Nanobody binder to a DUF6984 domain protein: design notes

The target is a DUF6984 domain-containing protein from an unclassified Bacteroidota bacterium; the sequence used may be one domain of it. DUF marks a domain of unknown function. No laboratory measurements went into this page: the structures, the contacts and the effects on binding are all computational predictions, and whether any of these designs binds in reality is unknown.

Target sequence: MRKLYQKEKLLINCILEGKSHEYDIENLYVSEMNDGGMGSLYFIMEDKDEHYRKMGRMIVEKQFLDTDNVPILVSLNVDEDGYLFELDIWRADFGIILEYPTC

The site is a patch of strands edged by loops. Its strands offer a nonpolar area around the target's P71, L73 and W90, with acidic residues E61, E86 and D88 close by. The loops add M33, N34 and D35 on one side, and A92, D93 and F94 on another. A binder therefore meets greasy, aromatic and negatively charged surface within a small area.

The binder is a nanobody of 118 residues, numbered sequentially along the chain rather than by an antibody scheme.

Starting nanobody: QVQLVETGGGLVQAGGSLRLSCATSGFDLSNYASGWYRQAPGKERELVASIIRRDIIYYADSVKGRFTISRDNAKNTISLEMNSLKPDDTAVYYCNIRRSGDPGDDNWGQGTQVTVSS

This is the structural model for those sequences.
């Protein structure tokens, strides 16, 4: 469990565009997914009681190209209550990201 | 229980065509990345083609222009159409489904043999 890196904050705010005011990401905690170096994250909620969270919907998605022209798809998902749930990063060949996506 | 079953392999002459199919159950394919891999004897398993959301598709350079991957979410199938087959395409072909960032989401079929004779 850790806070977002600056590059992750920049990516999330970029893909949110005009929606960034709806999500306070500065103090959020994340855990890294074991996705082979594509950089996906779970967003962690700090509740007193254990809370069962389910995927709700994807709110934004943006395509990028890595330095070798392989497509990268970045999606931001919220749970059923509308709170940030995961940042999904897919390199089309499932390989390690060569350069973290930026706008 | 999650299952993937590959069909459509066989023996074919060089220049011929085959269509592989991967029947899946226990998944909602719209939420997963799908791929075809192959492994020839004595070689490492290699990605041949993948398809993710928004029909973003990747092909290995060795098959580009000859192979076509597709996904039918309603039928829970992933297909690989292979044209202009070469002896170097001989391998066991595996269907793979994965969810980025979730340990244990990597699911494999049993494989189907493709043999291309010269």

In the starting model, the binder's A33 in CDR1 sat against the target's W90 and F94. In CDR2, I52 and I56 covered the nonpolar strand residues, R53 and R54 formed salt bridges with E61, and Y58 lay against V70, A92 and D93. The framework residue L47 met D93 and F94. CDR3 made few contacts, mainly R98 on F94 and S100 on W90. This was the first baseline.

The first design combined A33L + R98L + S100G, one change in CDR1 and two in CDR3. Predicted affinity fell sharply, and the baseline stayed as it was. In the baseline, A33 and R98 both touched F94, while A33 and S100 touched W90. The model of the changed complex was too uncertain for its new contacts to be read. Losing the arginine's charge may have hurt beside such an acidic site, but the three changes came together and none can be blamed alone.

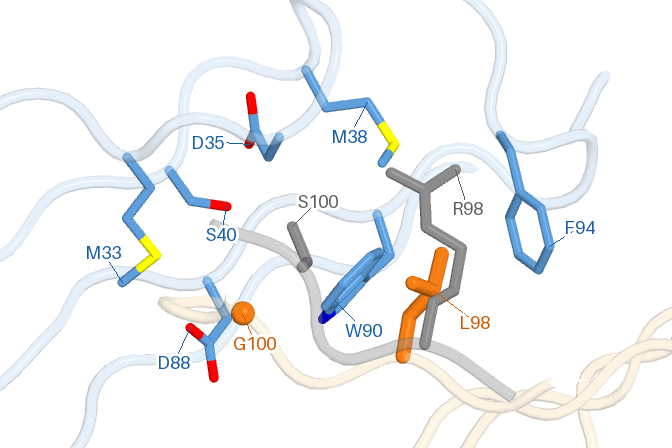
Close-up of S100G and R98L near the target's W90, F94 and D88, with the old side chains in gray, the new ones in orange and the target's residues in blue. Only one of the repeated predictions is pictured each time, with dashes for its possible hydrogen bonds; the text follows the consensus of the predictions, so the two can differ.

The next design made a single change in CDR1, A33F. It was predicted to bind more weakly than the baseline, which was kept. Phenylalanine still rested on W90 and F94, the same two target residues alanine had touched, but I56 in CDR2 lost its contact with P71. A likely reason is size: the large ring may have crowded a spot that suited a small side chain.

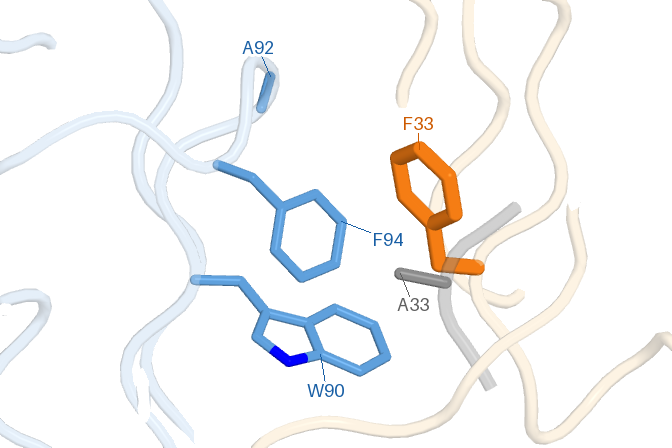
Close-up of A33F beside the target's W90, A92 and F94.

P103L changed a residue near the end of CDR3. The change was predicted to be helpful, and L103 became part of the baseline. Proline had made only slight contact with the target's N34, whereas leucine lay against both N34 and D35. The gain probably came from the longer side chain reaching more of this loop. It came despite the loss of I56's contact with P71.

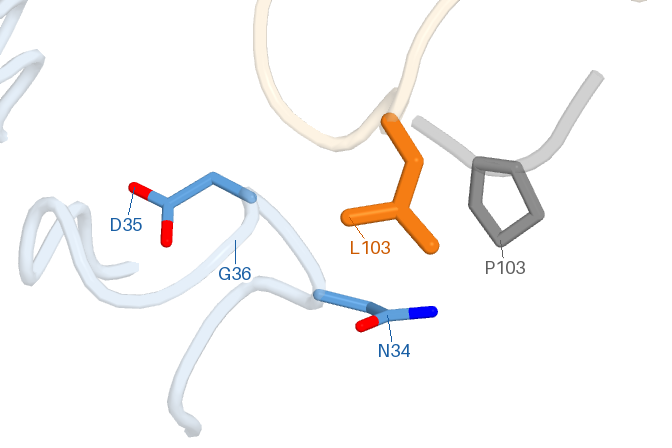
Close-up of P103L at the target's N34, D35 and G36, with the old binder laid onto the new pose.

G101P, two positions earlier in CDR3, was tried on the L103 baseline. Predicted affinity rose by a large margin, so P101 was carried forward too. Glycine had grazed M33, N34 and Y42. Proline settled against M33, S40, D88 and W90, probably because it supplied nonpolar surface where glycine has no side chain. Its neighbor R99 gained a salt bridge with E86 and a contact with M55, and I56 regained P71. The hydrogen bond from the binder's S100 to D88 was lost, a cost the prediction evidently outweighed.

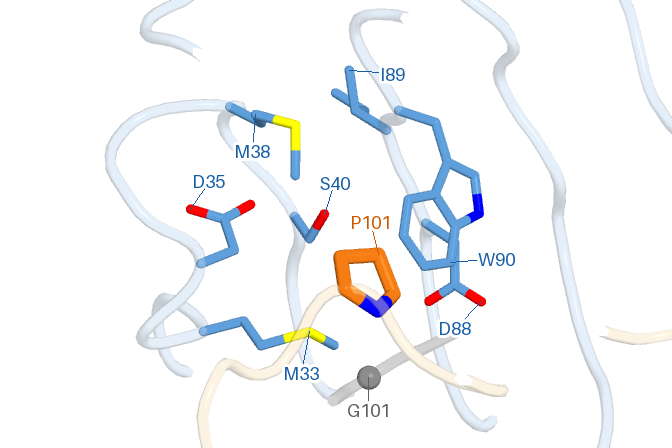
Close-up of G101P near the target's M33, S40, D88 and W90, with the old binder laid onto the new pose.

L29I swapped one nonpolar residue for another of the same size in CDR1. It was predicted to be harmless, with no real difference from the baseline, and was not carried forward. Neither side chain had a steady contact with the target, which fits the flat result. The only contact gained was between I52 and L73.

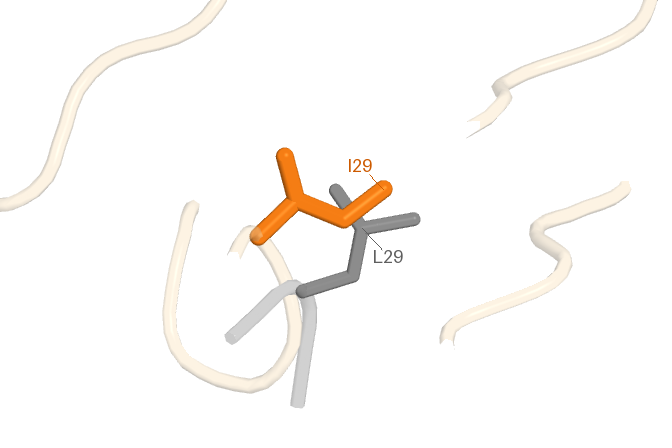
Close-up of L29I, with no target residue close enough to be drawn.

L103R returned to the CDR3 position that now held leucine, replacing it with a long, positively charged side chain. Predicted affinity was essentially unchanged, and L103 stayed. The hydrogen bond between the binder's backbone at 103 and the backbone of N34 remained. Arginine kept the contact with D35 but lost the side-chain contact with N34. The surviving backbone bond may explain why so different a side chain was tolerated.

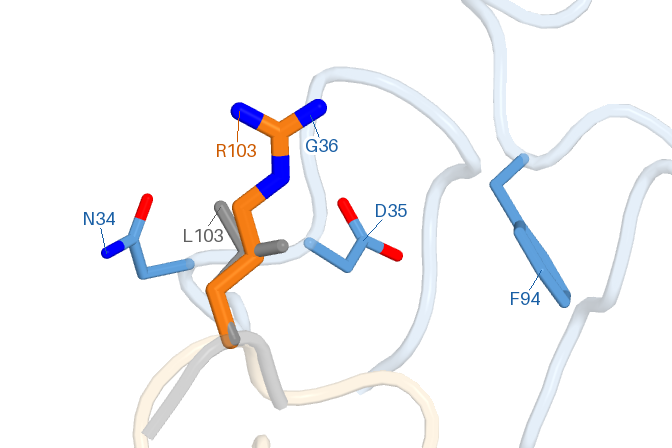
Close-up of L103R at the target's N34, D35, G36 and F94.

D102I replaced the acidic residue between P101 and L103 with a nonpolar one. The design was predicted to bind more weakly, and the baseline kept D102. Aspartate had touched M33 and Y42 and formed a hydrogen bond to Y42. Isoleucine still met both residues but could not make that bond, which is the likeliest reason for the drop. L103 gained a contact with G36, while R99 lost M55.

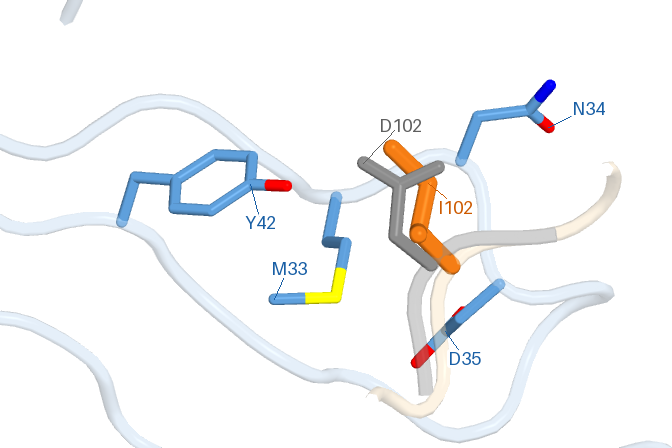
Close-up of D102I near the target's M33, N34, D35 and Y42.

I56W put a large aromatic residue in the middle of the CDR2 contact. It was predicted to be harmful, and I56 was retained. Isoleucine had covered Q63, P71 and L73; tryptophan covered all three and added I72. More contact did not mean better predicted binding here. The bulk may have disturbed its surroundings, since R53 lost its contact with L73.

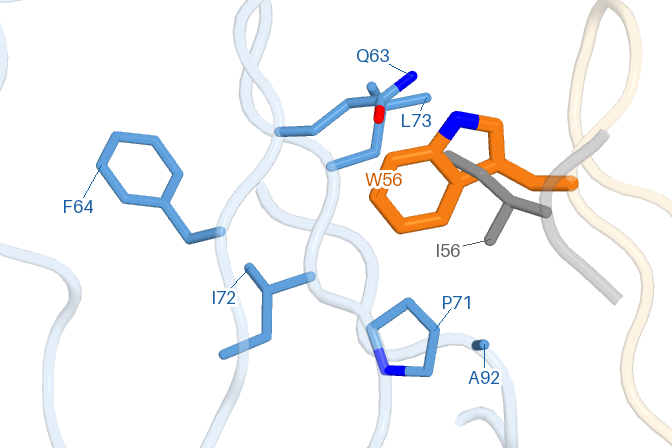
Close-up of I56W over the target's Q63, P71, I72 and L73.

R53N shortened a CDR2 arginine and removed its charge. Predicted affinity held level, and the baseline was unchanged. Arginine had formed a salt bridge with E61, a hydrogen bond to S75 and a contact with L73. Asparagine only grazed E61 and L73, and I56 lost P71. So much lost contact for no predicted cost is surprising; perhaps the neighboring R54, which also pairs with E61, made R53 partly redundant.

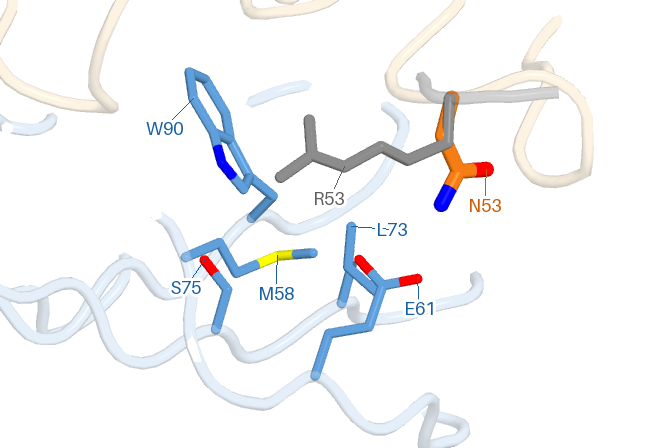
Close-up of R53N near the target's E61, L73 and S75.

R53H tested a different side chain at the same place. This change, too, was predicted to be harmless, and R53 stayed. Histidine gave up the salt bridge and the bond to S75 but kept a hydrogen bond to E61 and its contact with L73. I52 gained a contact with A92. The result is consistent with the same idea of overlap between R53 and R54.

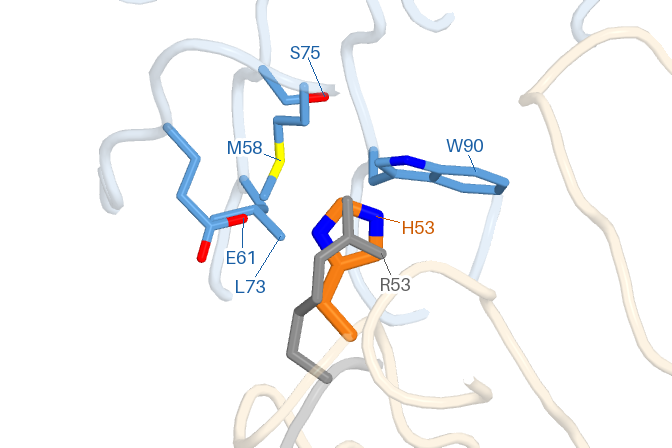
Close-up of R53H near the target's E61, L73 and S75.

The next design joined I56S + R98V + D102W, one change in CDR2 and two in CDR3. It was predicted to bind far more weakly, so none was kept. In the baseline, I56 covered Q63, P71 and L73, R98 lay on W90, and D102 held Y42 by a hydrogen bond. The new model gave no dependable placement for the replacements. Serine offers much less nonpolar surface than isoleucine, which may have contributed, but the separate effects cannot be told apart.

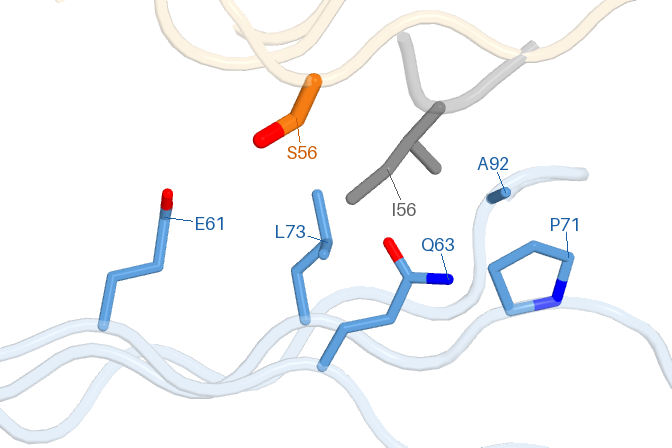
Close-up of I56S near the target's Q63, P71 and L73.

D28T + Y58F + D106Q spanned CDR1, CDR2 and CDR3. Predicted affinity rose, and all three changes entered the baseline. Position 58 touched A92 and D93 both before and after; phenylalanine simply lacks tyrosine's hydroxyl. Positions 28 and 106 had no steady target contact in either version. Elsewhere, I52 and R54 gained L73, while I52 lost W90 and R53 lost L73. These modest shifts do not explain the gain, and it cannot be assigned to any one change.

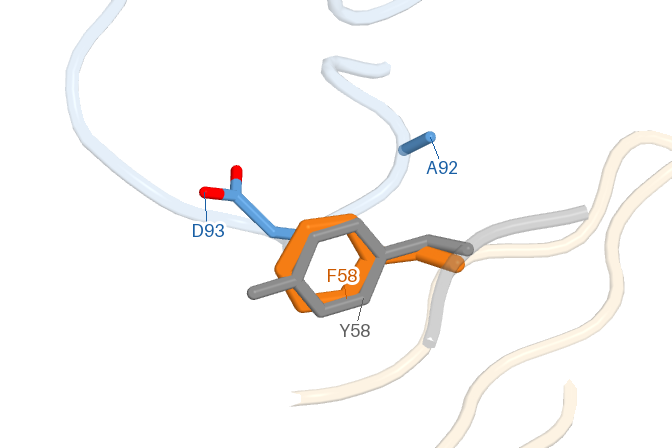
Close-up of Y58F at the target's A92 and D93.

R54S + R98M + S100Y was then tried on that updated baseline. The trio was predicted to bind more weakly, and the baseline stood. R54 had made a salt bridge with E61, a hydrogen bond to E61's backbone and a contact with L73; serine made no steady contact. M98 still met W90 and F94, and Y100 gained M33, Y42 and E86, which S100 had only grazed. Losing the charged pairing at E61 is a plausible cause, though the three changes were not separated.

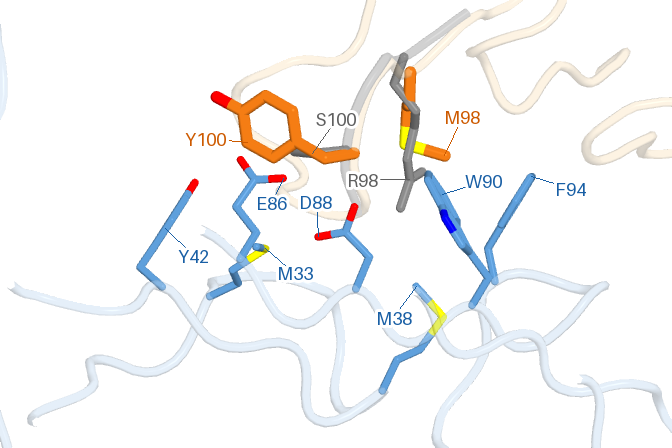
Close-up of S100Y and R98M near the target's M33, Y42, E86, W90 and F94.

L103I made a subtle change of side-chain shape in CDR3. It was predicted to be neutral, leaving L103 in place. The backbone bond to N34 and the contacts with N34 and D35 were all the same. With size and polarity nearly identical, a level result is unsurprising.

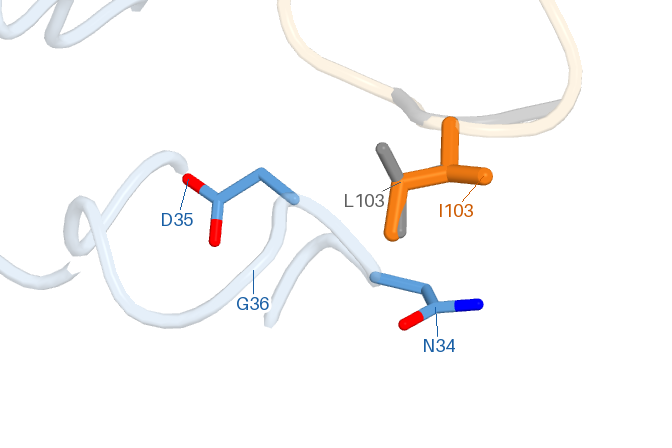
Close-up of L103I at the target's N34, D35 and G36.

L103Q put a polar, uncharged side chain at that position. Predicted affinity again barely moved, and the baseline was kept. Glutamine retained the backbone bond to N34 and the contact with D35, losing only the side-chain contact with N34. As with arginine, the preserved backbone bond may account for the tolerance.

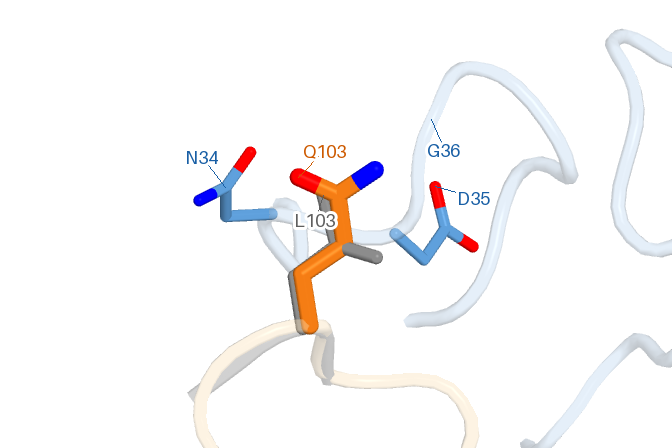
Close-up of L103Q at the target's N34, D35 and G36.

A33L + F58G + L103K changed one residue in each of the three CDRs. Predicted affinity dropped steeply, and the baseline did not change. L33 kept W90 but lost F94, and G58 merely grazed A92 and D93, where phenylalanine had rested on both. K103 kept every contact leucine had made. R53 lost E61, R54 lost L73 and D102 lost M33. The loss of the aromatic side chain at 58 probably mattered, but its share cannot be separated from that of A33L.

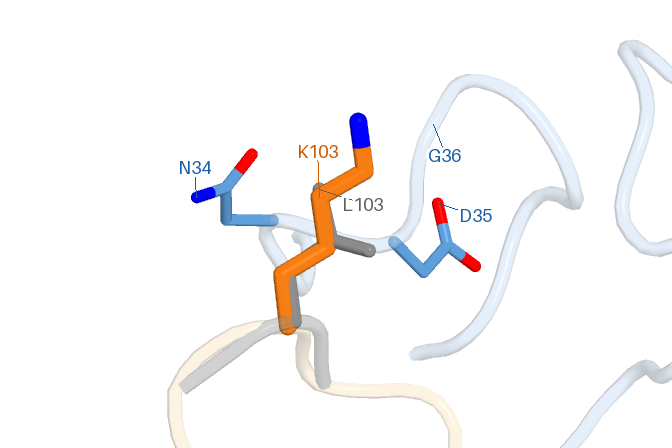
Close-up of L103K at the target's N34, D35 and G36.

The best design overall was therefore the baseline carrying D28T + Y58F + G101P + P103L + D106Q, predicted to bind far more tightly than the starting nanobody.

Best design: QVQLVETGGGLVQAGGSLRLSCATSGFTLSNYASGWYRQAPGKERELVASIIRRDIIFYADSVKGRFTISRDNAKNTISLEMNSLKPDDTAVYYCNIRRSPDLGDQNWGQGTQVTVSS

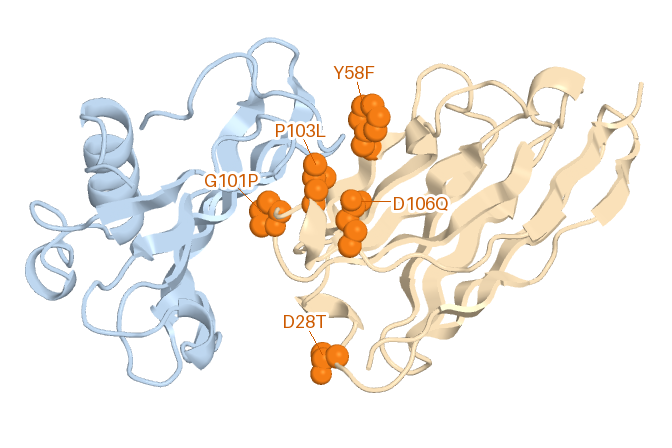
The whole complex, with the target in pale blue, the binder in pale orange and the side chains that differ from the start as orange spheres.

Taken together, the predictions favor a binder that fills the nonpolar patch without crowding it and answers the acidic residues around it. Position 33 appears to want a small side chain against W90 and F94: phenylalanine alone was worse, and leucine appeared only in combinations that fell sharply. At 56, isoleucine is favored over Q63, P71 and L73; tryptophan was worse, and serine was part of a failed trio. Position 58 seems to suit an aromatic residue against A92 and D93, with glycine a doubtful choice.

In CDR3, proline at 101 gave the largest single-change gain, and aspartate at 102 is worth keeping for its hydrogen bond to Y42. Position 103 is forgiving: leucine, isoleucine, arginine and glutamine all performed about equally, and only the original proline was worse. For charge, R54 looks worth keeping opposite E61, and R99 opposite E86, though R54 was changed only alongside others and R99 never was. R53 tolerated both asparagine and histidine. Replacing R98 always coincided with weaker predicted binding, but never on its own, so caution there is sensible rather than proven.

The things to avoid are extra bulk at 33 or 56, and the loss of D102's polar group. Added contact is a poor guide by itself: I56W touched more of the target and was still predicted to bind more weakly.